Student: The target is a salicylate carboxymethyltransferase-like protein from Mesangiospermae.

Target sequence: MPITQHYKFLSLSLSINVLIFYFFLQGTAVSNAKHVIRDGIQDVYCTNFPPCLAIADLGCSSGPNSLLLISEIVNILDDICHRLDHPLPELQVFLNDLPGNDFNTLFASLPKFYEKLKKEKGDHFKCYITATPGSFYGRLFPSNVLHFAHSSYTLHWLSQVPRGLEGVTGISLNKGNIYIGESTPPDVIDAYVNQFQMDFTVFLKSRSEELVPGGHMVLNIVGRRSCNQWKKEVFKLWELLSMALREMVSEGLVEEAKLDCFNLPYYTPSAQEIRDTIQMEGSFRIDSLETFEISWDPDDMEEDDGEDKDFVIDTFRSAQNVTKWMRAIAEPILMSHFREVTMDELFQRYTNKVAEHLGREKGKFVTVVVSLANIK

Starting minibinder: GTTELEFLLKLSDGDIAKVEVIIEQSEDDDGDLIITYYITLTYKKTGEEEKYELIVKNNKYKVKKLEN

Co-folded model of the target and the binder:
Amino acid sequence: MPITQHYKFLSLSLSINVLIFYFFLQGTAVSNAKHVIRDGIQDVYCTNFPPCLAIADLGCSSGPNSLLLISEIVNILDDICHRLDHPLPELQVFLNDLPGNDFNTLFASLPKFYEKLKKEKGDHFKCYITATPGSFYGRLFPSNVLHFAHSSYTLHWLSQVPRGLEGVTGISLNKGNIYIGESTPPDVIDAYVNQFQMDFTVFLKSRSEELVPGGHMVLNIVGRRSCNQWKKEVFKLWELLSMALREMVSEGLVEEAKLDCFNLPYYTPSAQEIRDTIQMEGSFRIDSLETFEISWDPDDMEEDDGEDKDFVIDTFRSAQNVTKWMRAIAEPILMSHFREVTMDELFQRYTNKVAEHLGREKGKFVTVVVSLANIK
Amino acid sequence: GTTELEFLLKLSDGDIAKVEVIIEQSEDDDGDLIITYYITLTYKKTGEEEKYELIVKNNKYKVKKLEN
């Protein structure tokens, strides 16, 4: 269900701030992973020099961000091939998302993208871009087809809401929270951890069967640092939204039972949980695992010009920026459940909660870039 | 390297924007990756264009509206 959240955001609302933030996320993801993508592509290509290199982007959405990845890989291959005095291989690209994804918008951009590739890399270069609809929590490709797989900003979405979040007779165990929050009891946290471990295990096993021996995979996962103390690592972007919803409940604007029964199919794994699950599943060698911090509002990060600033105005402006892109992600998920909630009112309250938080500390989230080699 | 992308965005008011993006990758003197986006938005209802330069480096960005 939620693999397409980044792209649904672009199709639902346009703000230049929101568009810029998504280009920033993709540019940063490419920058953070460039060296491991290069190393993986070089290793798998230079082992056998396959005449066709097959790659997959898992959770591609319907926007241009997958084409950014393809462009980076083409440039890497071109550089490798020039250094070795070797012609470029054919490139087969599989763009994967759920069947409901807007693949047509993506397909509309392909003719111009193909023209540009031919102009830049020569008429001899053949690139074939196709779509593979389906959930990556299972098989998507025939065995031993892929040389390289990539997924970015996807694996924090679970296949389903964890089971066991309700007690006897439907009483919620995670009252007042749409995700793991400061008041979330350990049994609920365990349910989320178990669901992530099951999903990620199926993901890894499926990719291992589809990747050639010695194939590579690079993942960029929204997560947390290697700390098991949840109160230090509560994912504040969702916690603040829960707080806005609780405020509306206390004012009679949202039914308490509606909030209490709503749970996001979401999980931000620690670096250690990622490492442990990979090692327990057993199909991959970890070549690297690196953690990065991403600002909620990167234009507001680390002011260094020394000018007098109205801190209150800057904080509220940052909160508005955060709300715009968070609303694009959250609103589609919330609307079907909170039918009687005015989204403008919810996100106005959310902005205030974000501003209060930013007044105490900078807003950052964590990503984990992991590079894997298929050892089968 | 240079990449060109073109796509459509559906706006919340029902309008459609065409987005044209030129993406350039370079390195600064220290070898740090710089990704520059030149973004042109064309709004279907009005025909208006807006142009932006977005520079992404070291987990930060700067954006500048460009003049025609």

All structures and outcomes here are computed predictions, with no binding measurements behind them.

Would F7L/K60W in the binder disrupt binding?

Tutor: No, predicted binding looks undisturbed. The pose shifts, and binder position 7 trades the target's F23 and P64 for A328 and P332. W60 rests against target M301, as the lysine did. The starting sequence remains the working design.

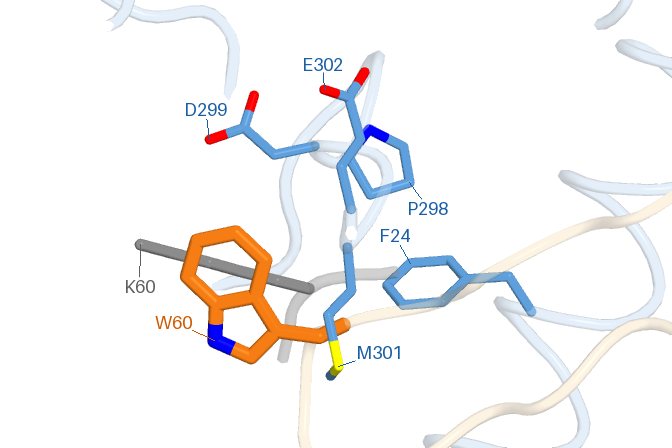
K60W near target F24, P298 and M301, with the old side chain gray, the new one orange and target residues blue. These views use one predicted model apiece and draw its polar contacts as dashes; the text follows the consensus of the predictions, so the two can differ.

Student: Would Y37Q/Y61I compromise the binder's hold?

Tutor: Yes, the predicted hold is far weaker. Binder Y37 lay against target F23 and hydrogen-bonded to the G27 backbone, whereas glutamine only grazes G27. Isoleucine at 61 keeps target F24 and P298 but loses I20 and D299. Removing both rings probably uncovers hydrophobic surface, though their shares can't be separated.

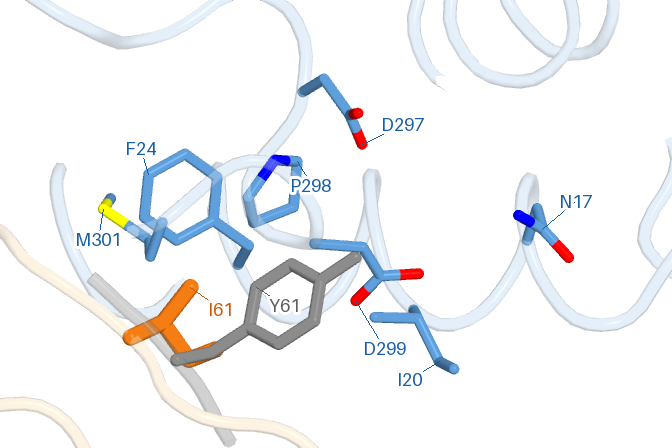
Y61I near target I20, F24, P298 and D299.

Student: Any binding benefit from T3W/Y37V?

Tutor: No predicted benefit, no harm. In a shifted pose, binder W3 covers target L67, L68 and F113 and hydrogen-bonds to S71, which threonine merely brushed. V37 keeps target F23 but loses the backbone hydrogen bond. A gain may offset a loss, and the working design stands.

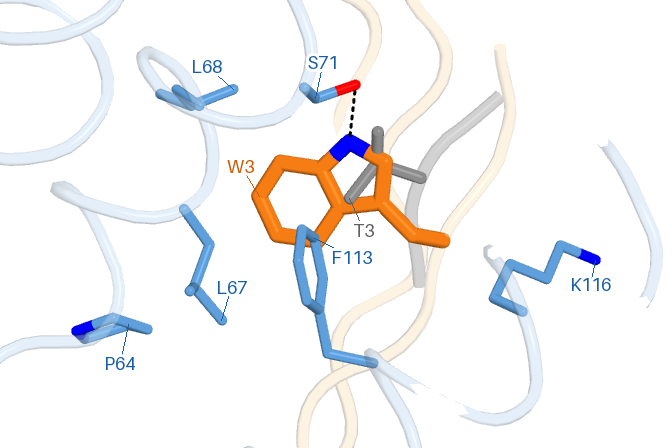
T3W among target L67, L68, S71 and F113.

Student: Would L5Y/Y37G disrupt binding?

Tutor: Yes, severely, in the prediction. The pose shifts, and binder position 5 leaves target L67 and F113 for L68 and K116. Glycine at 37 makes no lasting contact, and binder I39 also loses target F23. Exposing that ring is a plausible cost, but the tyrosine may contribute too.

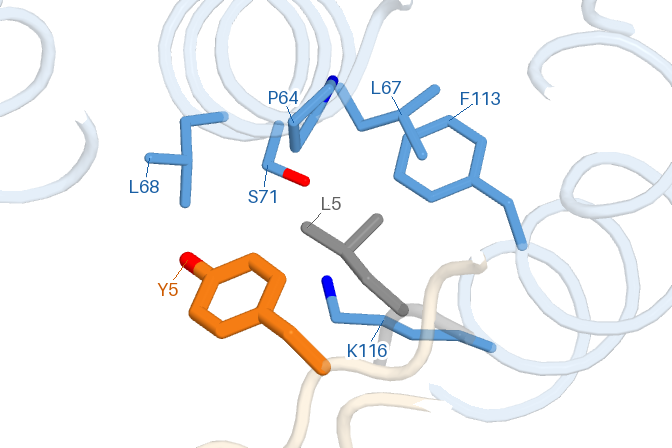
L5Y near target L67, L68, F113 and K116.

Student: Would K10R/V56N loosen the hold?

Tutor: Yes, it is predicted to weaken, and the binder takes a different pose. Binder K10 skimmed target L10 and L12, while arginine finds no stable partner. V56 sat against target F24; asparagine instead hydrogen-bonds to that residue's backbone and to T28. Those bonds may not repay the lost hydrophobic contact.

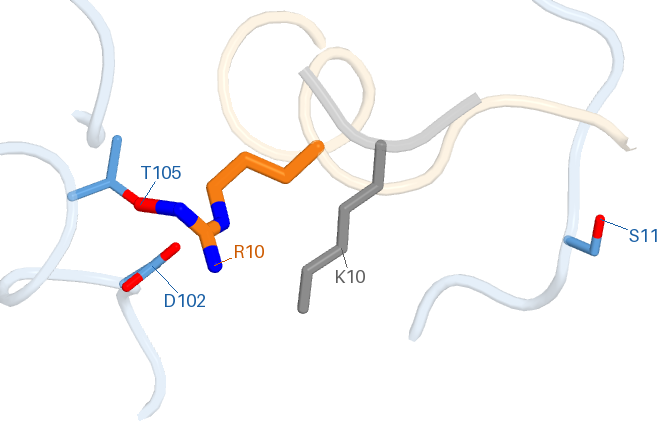
K10R near target S11, D102 and T105.

Student: Any benefit from K60R alone?

Tutor: Predicted binding stays about level. Binder position 60 exchanges its contact with target M301 for a salt bridge to D300. Charge pairs often add little when they compete with water, which may apply here. The edit isn't kept.

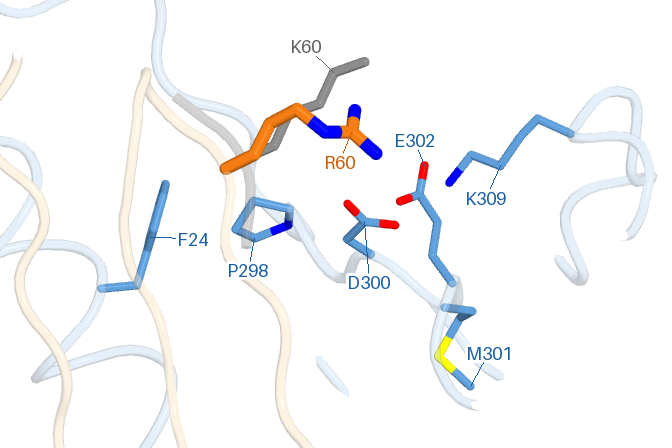
K60R near target D300, M301 and E302.

Student: Would E4M/L33I disrupt binding?

Tutor: Yes, modelled binding drops. Binder position 4 moves from target K116 to G63, while I33 keeps target S31 and adds K34. As the pose shifts, binder L5 loses target L67 and F113, and binder F7 loses target F23. Those losses may outweigh the gains.

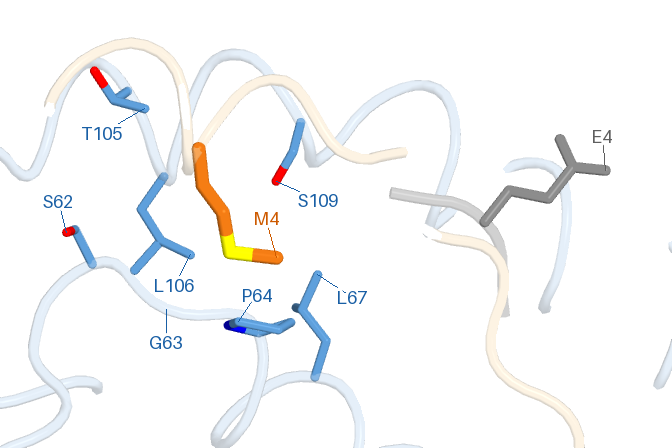
E4M near target G63, P64 and L67, with the old binder laid onto the new pose.

Student: Would K60P compromise the hold?

Tutor: Yes, a weaker hold is expected. Proline loses target M301, and neighbouring binder Y61 loses target I20. Since tryptophan and arginine were tolerated here, I suspect the backbone: proline has no amide hydrogen and fits poorly in a strand.

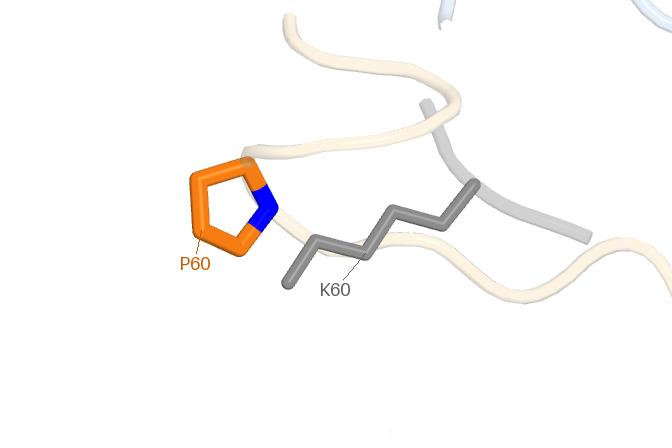
K60P, with the old binder laid onto the new pose and no target residue close enough to draw.

Student: Any benefit from E6T/L8E?

Tutor: Yes, a predicted benefit, so this mutant becomes the working design. The edited residues' contacts don't explain it: binder position 6 still just brushes target S109 and K112, and position 8 swaps a glancing contact with target T105 for one with L10. Elsewhere, binder F7 gains target L19 and binder E27 forms a salt bridge with target K34, though binder L5 and L9 lose contacts.

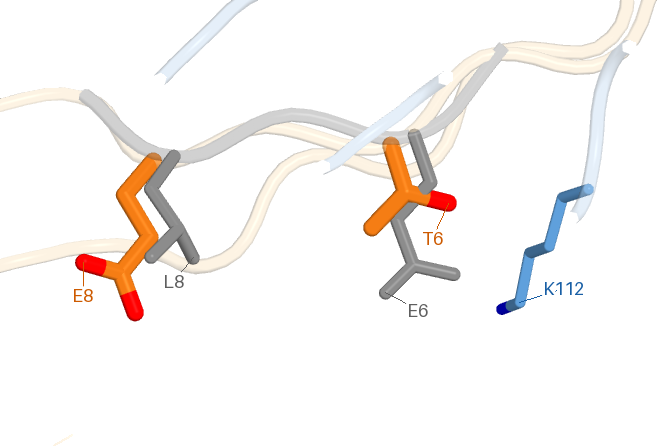
E6T/L8E with target K112.

Student: Would adding T3I disrupt binding?

Tutor: No, it enhances predicted binding and is carried forward. Binder T3 hydrogen-bonded to target S71 and touched F113. Isoleucine gives up that bond but nestles against L67, L68 and F113, while binder Q25 takes over bonding to S71. This lone edit suggests that the patch rewards hydrophobic coverage.

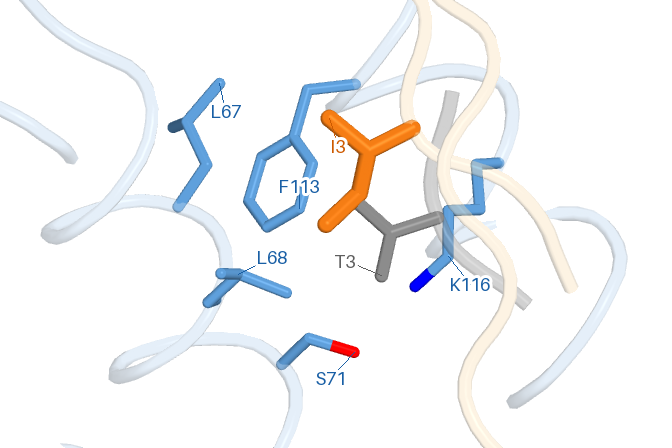
T3I among target L67, L68, S71 and F113.

Student: Would F7L, now by itself, compromise the hold?

Tutor: Unlikely; the predicted hold stays about the same. Binder F7 leaned on target L19, whereas leucine only grazes L19 and T105. Binder V19 picks up target L19, perhaps compensating. The ring seems dispensable, as in the earlier F7L mutant, but the working design retains it.

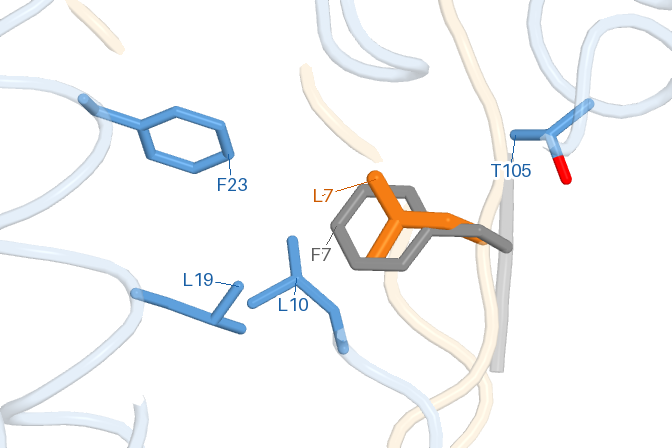
F7L near target L10, L19, F23 and T105.

Student: Any benefit from E27R/Y37F?

Tutor: None; the pair is a predicted liability. Binder R27 puts a positive charge beside target K34, where glutamate made a salt bridge. F37 keeps target F23 and adds L68, but lacks the hydroxyl that was bonding to the F23 backbone. Binder Q25 also loses target L68 and S71. Either edit could be responsible.

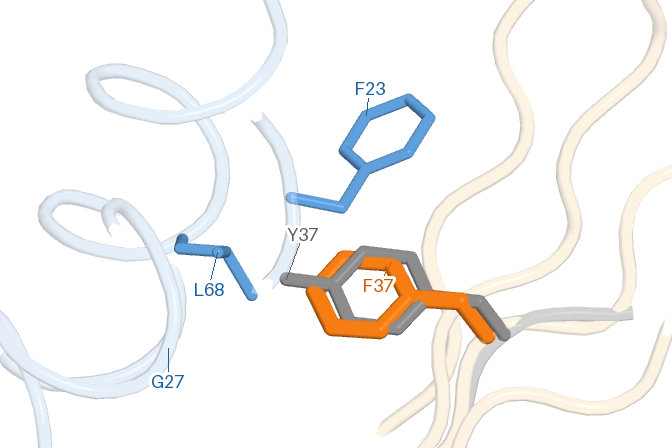
Y37F near target F23, G27 and L68.

Student: Would L5F/S12E disrupt binding?

Tutor: No, predicted binding improves, making this the working design. Binder L5 was touching only target P64, while phenylalanine reaches G63, P64, L67, T105, L106 and S109. Binder position 12 goes from brushing target S13 and L14 to no persistent contact. The ring's broader fit is the likelier cause, though neither edit appears alone.

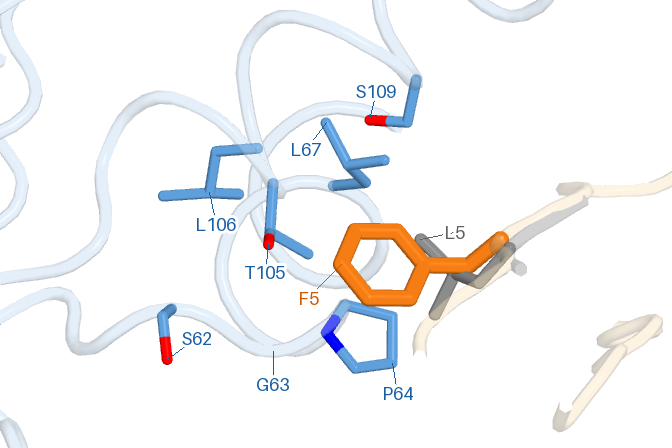
L5F among target G63, P64, L67, T105, L106 and S109.

Student: Would I3K/L9Y compromise the hold?

Tutor: Yes, the predicted loss is large. Binder I3 lay against target L67, L68, F113 and K116, but lysine touches only S71. Binder Y9 keeps target L14 and adds L19. Putting a charge at the hydrophobic patch probably hurts most, although the tyrosine can't be cleared.

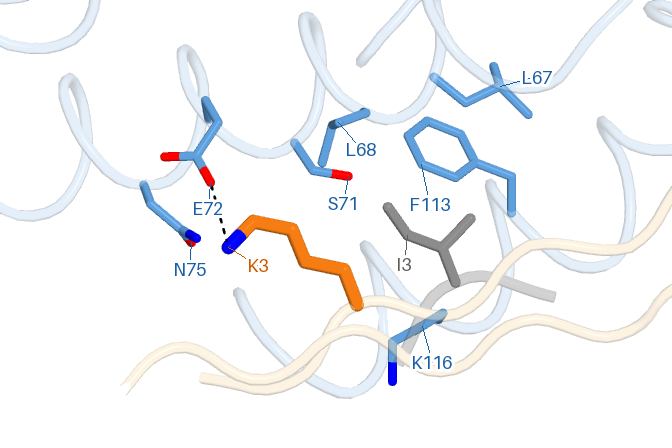
I3K near target L67, L68, S71, F113 and K116.

Student: Which design is best overall?

Tutor: The one carrying T3I/L5F/E6T/L8E/S12E. Its predicted binding is far better than at the start, and its interface is modelled with confidence.

Final sequence: GTIEFTFELKLEDGDIAKVEVIIEQSEDDDGDLIITYYITLTYKKTGEEEKYELIVKNNKYKVKKLEN

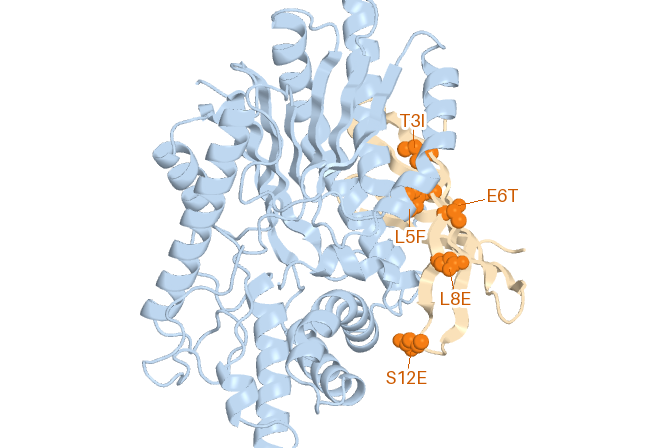
The final complex, with the target pale blue, the binder pale orange and side chains that differ from the start as orange spheres.

Student: What does this target want from a binder?

Tutor: The predictions favor strands that lay hydrophobic side chains across its helices. Binder position 3 suits isoleucine against target L67, L68 and F113, and position 5 appears to suit phenylalanine between target P64 and L106. Binder Y37, helped by V21 and I39, covers target F23 and bonds to its backbone. Binder L54, V56 and Y61 cover target I20 and F24, so keep them nonpolar or aromatic.

Among polar contacts, the favored design pairs binder E4 with target K112, binder E27 with target K34, and binder Q25 with target S71 and E72. Binder position 7 accepts leucine or phenylalanine, and position 60 accepts lysine, arginine or tryptophan.

Avoid proline at binder position 60. With less certainty, because these edits came in pairs, the predictions also discourage lysine at 3, arginine at 27, glycine or glutamine at 37, asparagine at 56 and losing the ring at 61.